Substitutions in a nanobody against a bacterial helix-turn-helix protein

The target was a bacterial helix-turn-helix domain-containing protein.

Target sequence: MHEIMNAKGGQDTSRALLSGWISRADLAQELEVTEGTLRRWTLERWGPPCIRAGRKIYYRRSAVIEWLEDQEAADLRRARRGARR

Starting nanobody, numbered sequentially along the chain: QVQLVESGGGLVQPGGSLRLSCAASGITGPVVIAGWYRQAPGKQRELVARSYLLGYTEYADSVKGRFTISRDNDKSTVYLQMNSLKPEDTAVYYCNIGLLDPRPRIIRTSWGQGTQVTVSS

Modelled complex:
């Protein structure tokens, strides 16, 4: 894995509509969980994939959306199987 | 137990507007997915609009530029603003939501009972 960013002048990656990335802190806020929770999900190989850029963790926004779509599909499959028996 | 109640449907003339609402109760976690689907008689249910976290939305091609999905977090309500309505928009409209449940770490989907929209001159 190659480092994606060596931020000059700081760790702050400006969030923009076209940036395509969201920090772990901001994603935690959006999901109403803690950063520690997101870290545990990653360690347990669950949740959206992330990368390390220096000392910061980032999530590609499209990957978060794809992960949500995958979870929705899994729930629909469970609901269909719940009607078995 | 999550319950979804759709409202705002009705009879409207072509070119008119309606705003559908989907009021959610029993919410126990963040709403990470919200959507509107529709089903016309004799047809399969089709996606109309979907909203995800982070401001991402998706629309059926037939409604792009005319319909807007939105959400009011304070009221636990999902909306569909429908402008420039056409007879082919006639259908029962259903909302759904996906809730993040951190235990057992799944997203649970819930559906409403539907509201009728009829566009007729």
């Amino acid at each position: 894995m190659h480092e994606i960013m060596n931020a000059k002048g700081g760790q702050d990656t400006s969030r923009a509509l076209l940036s395509g990335w969201i920090s772990r802190a901001d994603l935690a806020q959006e999901l109403e969980v803690t950063e520690g929770t997101l870290r545990r999900w990653t360690l347990e190989r669950w949740g959206p994939p992330c990368i390390r850029a220096g000392r910061k963790i980032y999530y590609r926004r499209s990957a978060v959306i794809e992960w949500l779509e995958d979870q929705e599909a899994a729930d629909l499959r469970r609901a269909r199987r719940g009607a078995r028996r | 137990q999550v319950q979804l109640v759709e409202s705002g449907g009705g009879l409207v003339q072509p070119g008119g507007s309606l705003r559908l609402s989907c009021a959610a109760s029993g919410i126990t976690g963040p709403v990470v997915i919200a959507g509107w689907y529709r089903q016309a008689p004799g047809k399969q249910r089709e996606l109309v609009a979907r909203s995800y976290l982070l401001g991402y939305t998706e629309y059926a091609d037939s409604v792009k530029g005319r319909f807007t999905i939105s959400r009011d977090n304070d009221k636990s309500t999902v909306y569909l603003q429908m402008n420039s309505l056409k007879p082919e928009d006639t259908a029962v409209y259903y909302c759904n939501i996906g809730l993040l449940d951190p235990r057992p770490r799944i997203i649970r989907t819930s559906w409403g009972q539907g509201t009728q929209v009829t566009v007729s001159s």

All structures and binding effects described here were predicted by computation, and none was measured.

The first variant combined L54P and Y56L in the nanobody's CDR2. L54 had packed against target E30, R61 and V64, with a backbone hydrogen bond to R61, while Y56 lay against target R61 and I65. Computed binding went down, and no reliable pose emerged. Proline restricts the backbone and may have disturbed the loop, although Y56L could also have contributed.

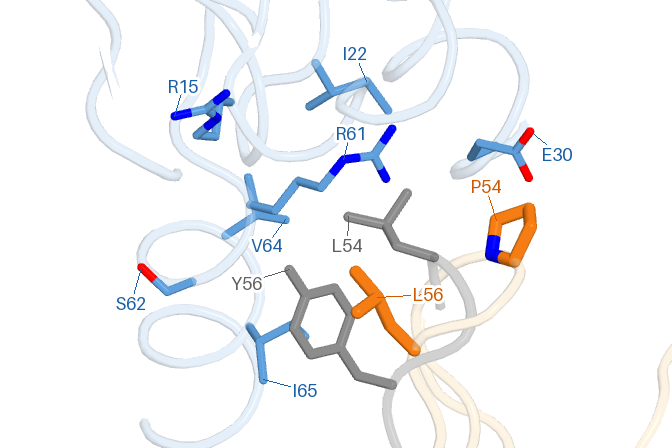
Y56L and L54P near target E30, R61, V64 and I65, with old side chains in gray, new ones in orange and target residues in blue. Here and below, any dashes link polar atoms that lie close in one sampled model; a bond that most other predictions lack is treated as absent in the text.

The next variant joined Y56V to L100N and R108H in CDR3. Y56 had touched target R61 and I65, L100 had rested on target L31 and W41, and R108 only grazed target D75. The predicted effect was strongly negative, and the pose was uncertain. A polar asparagine plausibly suited the nonpolar patch poorly, but its effect was not isolated.

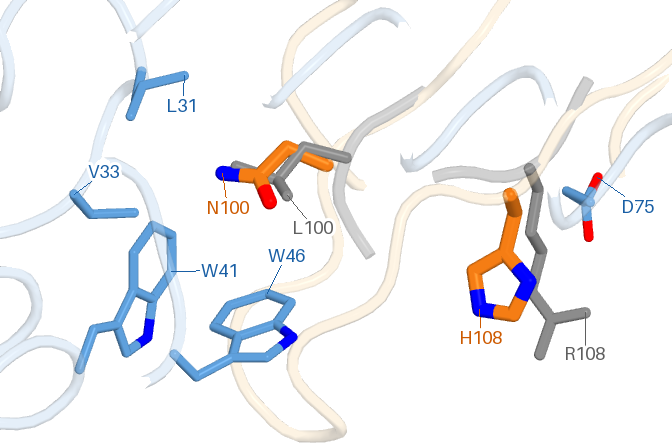
L100N and R108H with target L31, W41 and D75.

L53H alone replaced a CDR2 leucine that packed against target E30 and L31. This variant was inferior to the parent by the score and could not be placed with confidence. The more polar imidazole probably matched target L31 less well than leucine had.

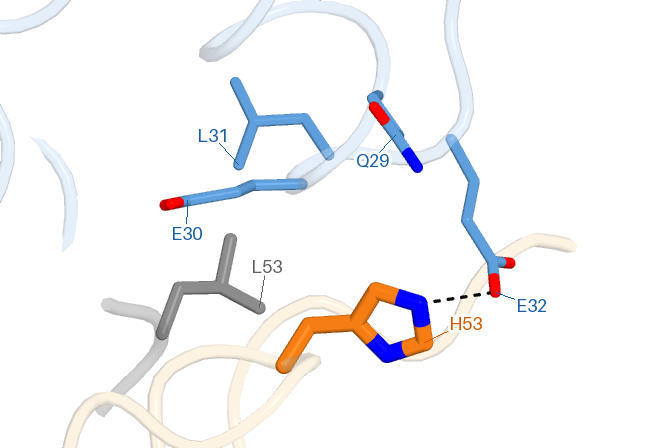
L53H beside target E30 and L31.

P30V in CDR1 was then combined with Y52H and L53Y. P30 had touched target L31 and E32, and L53 target E30 and L31. Y52 had covered target I65, L68 and E69, hydrogen-bonding to the last. There was a large predicted loss, with no dependable pose. A ring again failed to improve on leucine at 53, though any of these substitutions could have been responsible.

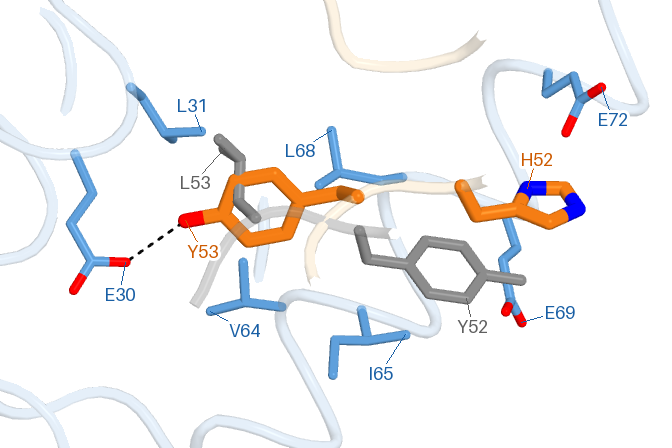
L53Y and Y52H among target E30, L31, I65, L68 and E69.

Another variant carried L54D, R105F and I106T. L54 had contacted target E30, R61 and V64. In CDR3, R105 had packed on target W41 and W46 and formed a salt bridge with target E44, while I106 touched target R78. Computed binding fell sharply, leaving the pose unresolved. Phenylalanine cannot form a salt bridge, and aspartate may have been unwelcome near target E30 and V64.

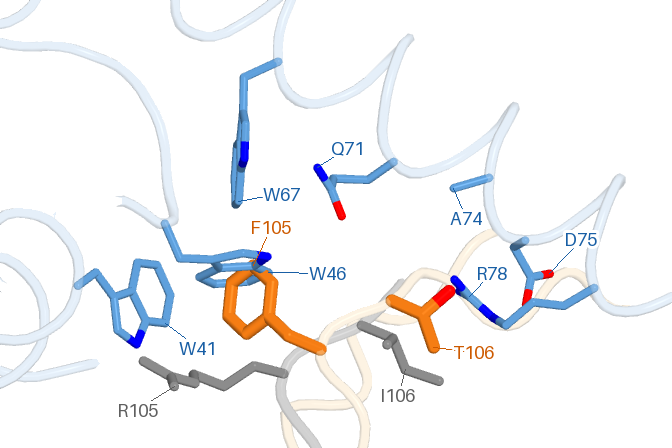
R105F and I106T laid onto the parent's pose, near target W41, W46 and R78.

R50N and Y56D altered CDR2, where R50 had formed a salt bridge with target E72 and Y56 had lain against target R61 and I65. The variant was far inferior by the score and lacked a trustworthy pose. Removing a positive charge while adding a negative one probably suited this glutamate-rich surface badly.

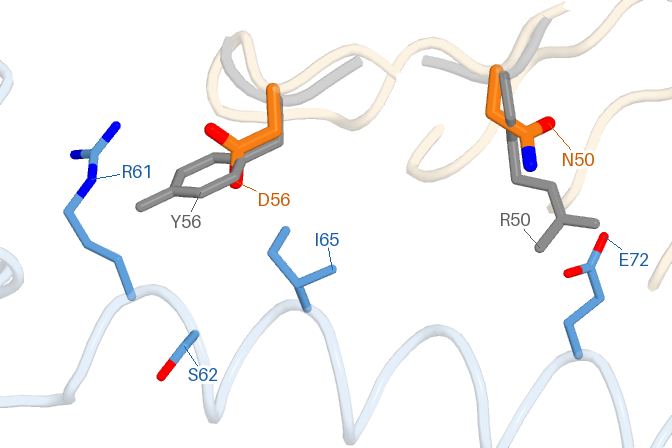
Y56D and R50N laid onto the parent's pose, with target R61, I65 and E72.

L54V, Y56F and R108K each preserved the general character of a side chain. L54 and Y56 had shared the target surface around R61, V64 and I65, and R108 had brushed target D75. The predicted effect was negative, with no convincing placement. The shorter valine may have reached the target less well, but the cause remained open.

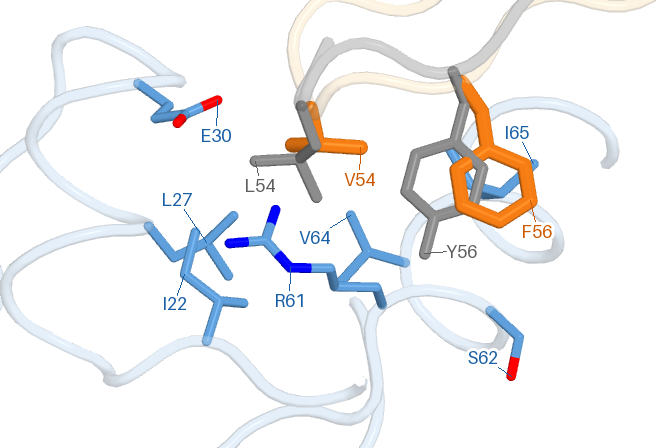
L54V and Y56F near target E30, R61, V64 and I65.

Y52F, I107L and R108D followed. Y52 had packed along target I65, L68 and E69 and hydrogen-bonded to E69, I107 had touched target Q71, and R108 lay at the edge of target D75. Computed binding went down, and the pose was again uncertain. The missing tyrosine hydroxyl or an acid near target D75 might explain this, so I107L could not be judged separately.

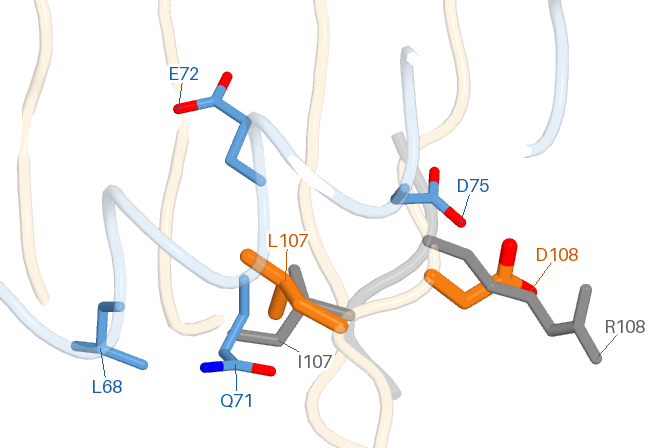
I107L and R108D with target Q71, E72 and D75.

T109R replaced a CDR3 threonine that packed against target D75 and hydrogen-bonded to it through both side chain and backbone. The result was a predicted loss, without a reliable pose. Although arginine can pair with aspartate, the compact threonine apparently fitted this position better.

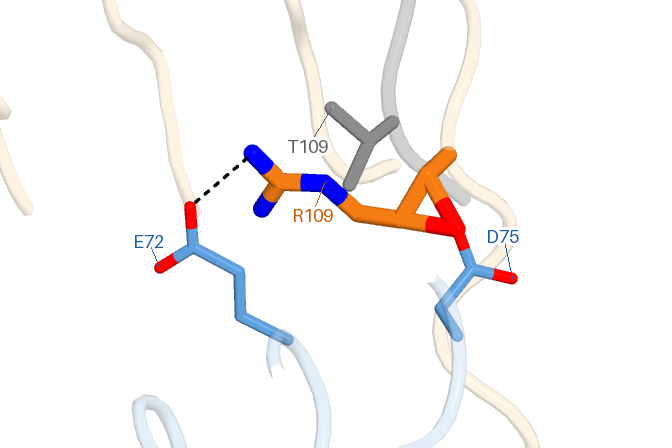
T109R near target E72 and D75.

Y56S was next paired with P104L. Y56 had packed on target R61 and I65, whereas P104 in CDR3 had no persistent contact. Computed binding went up, and this variant became the parent. S56 still touched target I65, and L104 made no steady contact. Binder Y52 shifted its hydrogen bond from target E69 to E72, and binder I33 left target L68. A ring was evidently dispensable at 56, but the contacts did not reveal which substitution helped.

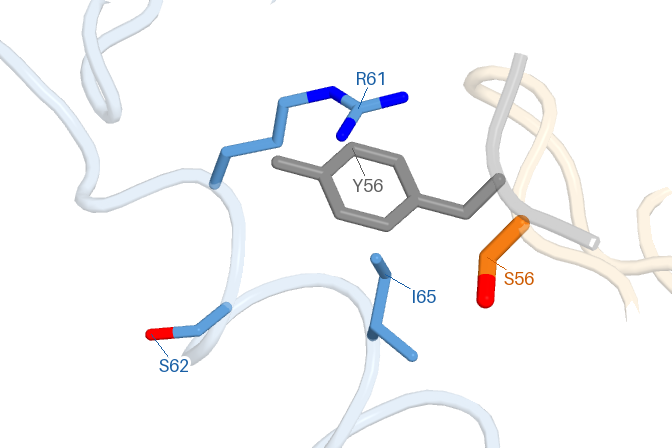
Y56S beside target R61, S62 and I65.

I107L was then tested alone in this parent, where I107 touched target Q71. The predicted effect was positive, and the substitution was carried forward. L107 kept that contact and added a backbone hydrogen bond to target R78. Binder I33 regained target L68, and binder L100 reached target W67. Binder Y52 returned its hydrogen bond to target E69 but left L68, and binder R50 lost packing on target E72. Moving the side-chain branch away from the backbone may have let CDR3 settle more favorably.

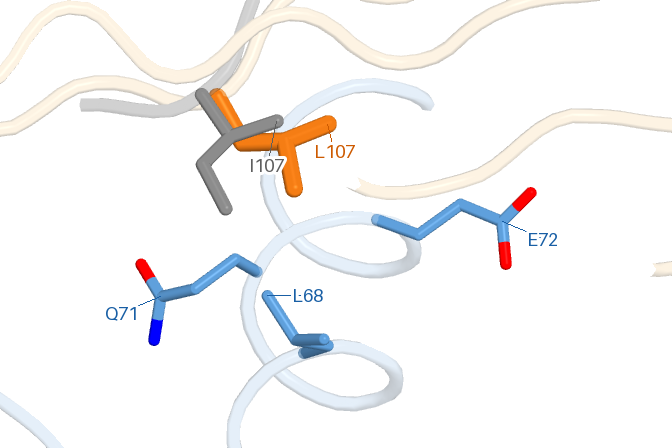
I107L with target L68, Q71 and E72.

G29L and R108H changed a CDR1 glycine with no lasting contact and the arginine that skimmed target D75. A large predicted loss followed, and no pose could be trusted. Neither original residue had contributed much direct contact, so the interface offered no clear explanation.

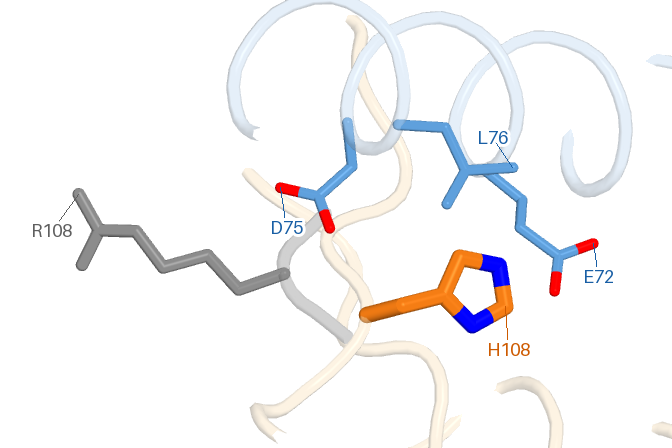
R108H laid onto the parent's pose, near target E72, D75 and L76.

Y52R was combined with I106T. Y52 had packed on target I65 and E69 and hydrogen-bonded to E69, while I106 lightly touched target W46 and R78. Computed binding dropped steeply. R52 formed a salt bridge with target E72, and T106 a hydrogen bond to target R78. Binder L53 and L100 gained packing, but binder P30, I33 and S56 lost contacts with target E32, L68 and I65, respectively. The new polar pairs apparently could not make up for losing the tyrosine's fit and the packing elsewhere.

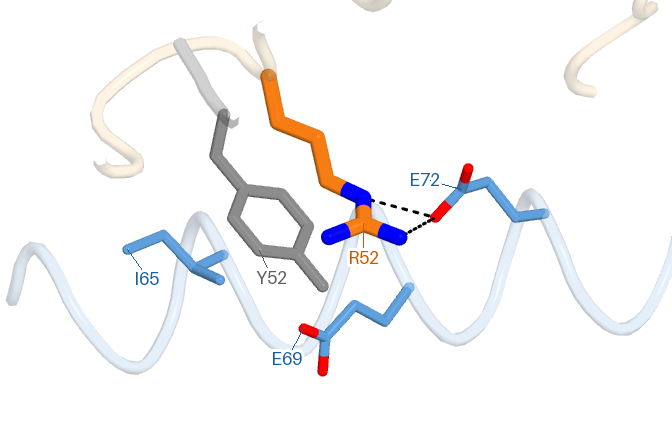
Y52R near target I65, E69 and E72.

G98L, L99T and R108H all lay in CDR3. G98 and L99 had made no steady contact, and R108 only a marginal one with target D75. This variant was superior by the score and became the parent. L98 and binder L107 now packed against target E72, while T99 and H108 had no stable contacts. Binder I33 lost target L68 and E72, and binder L100 lost target W67. Leucine may have filled space along the glutamate's nonpolar stem, although no variant isolated G98L.

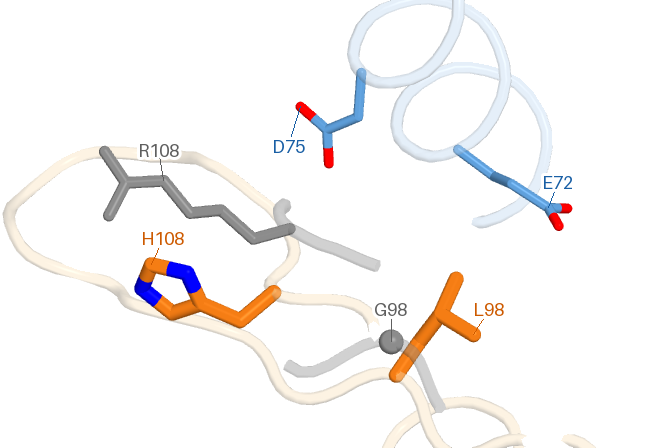
G98L and R108H with target E72 and D75.

G29L was retested alone in this parent, where G29 just reached target E32. Computed binding was essentially unchanged, and the parent was kept. L29 found no steady partner, though binder L100 regained target W67. Since G29L and R108H were both tolerated here, their earlier predicted loss may have depended on the surrounding sequence.

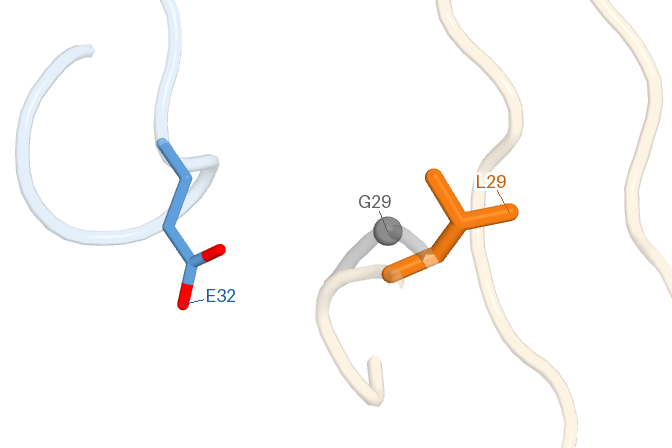
G29L beside target E32.

P30K, E58T and R105P spanned all three CDRs. P30 had packed on target L31 and E32, E58 had sat near the like-charged target E69, and R105 had paired with target E44 while touching W46. The predicted effect was strongly negative. K30 kept its packing and added a salt bridge to target E32, T58 made no steady contact, and P105 still touched target W46. Binder I33 regained target L68, but binder L107 left target E72. Losing the bridge to target E44, or constraining CDR3 with proline, may have outweighed the better charge matching elsewhere.

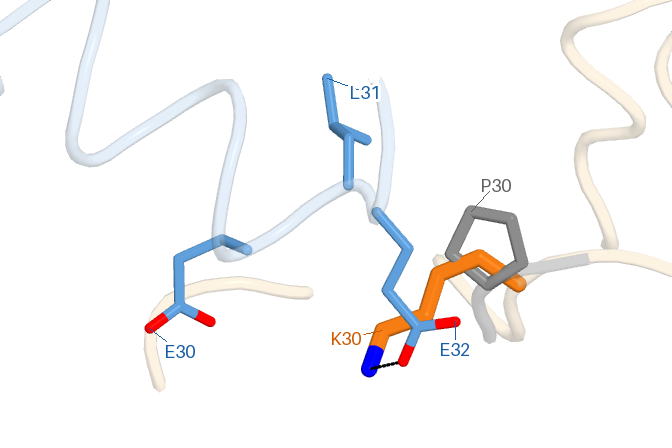
P30K with target E30, L31 and E32.

The best design overall carried Y56S, G98L, L99T, P104L, I107L and R108H. It was far superior to the starting nanobody by the score, and its interface was predicted with confidence.

Final sequence: QVQLVESGGGLVQPGGSLRLSCAASGITGPVVIAGWYRQAPGKQRELVARSYLLGSTEYADSVKGRFTISRDNDKSTVYLQMNSLKPEDTAVYYCNILTLDPRLRILHTSWGQGTQVTVSS

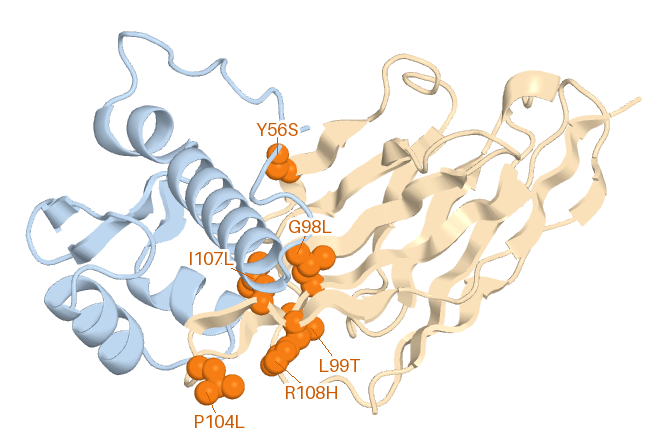
The final complex, with the target in pale blue, the binder in pale orange and side chains that differ from the start as orange spheres.

Overall, the predictions favored nonpolar packing flanked by salt bridges. Binder P30 and L53 covered target L31, L54 lay against target I22, E30, R61 and V64, V32 met target L68, and P102 touched target V33 and W41. Binder Y52 offered a ring to target I65 and a hydrogen bond to E69, while a small serine sufficed at 56. Arginines at binder 50 and 105 paired with target E72 and E44. Leucines at binder 98 and 107 packed on target E72, with L107 also touching Q71 and, in the final model, hydrogen-bonding through its backbone to D75. Only the predicted gain at 107 was isolated.

The predictions argued against histidine at binder 53 and arginine at 109. Less directly, because other substitutions accompanied them, they discouraged replacing binder Y52, L54 or either bridging arginine, making L100 polar, and adding acids near the target's own. A new salt bridge was not enough to make a variant superior by the score when established contacts were given up.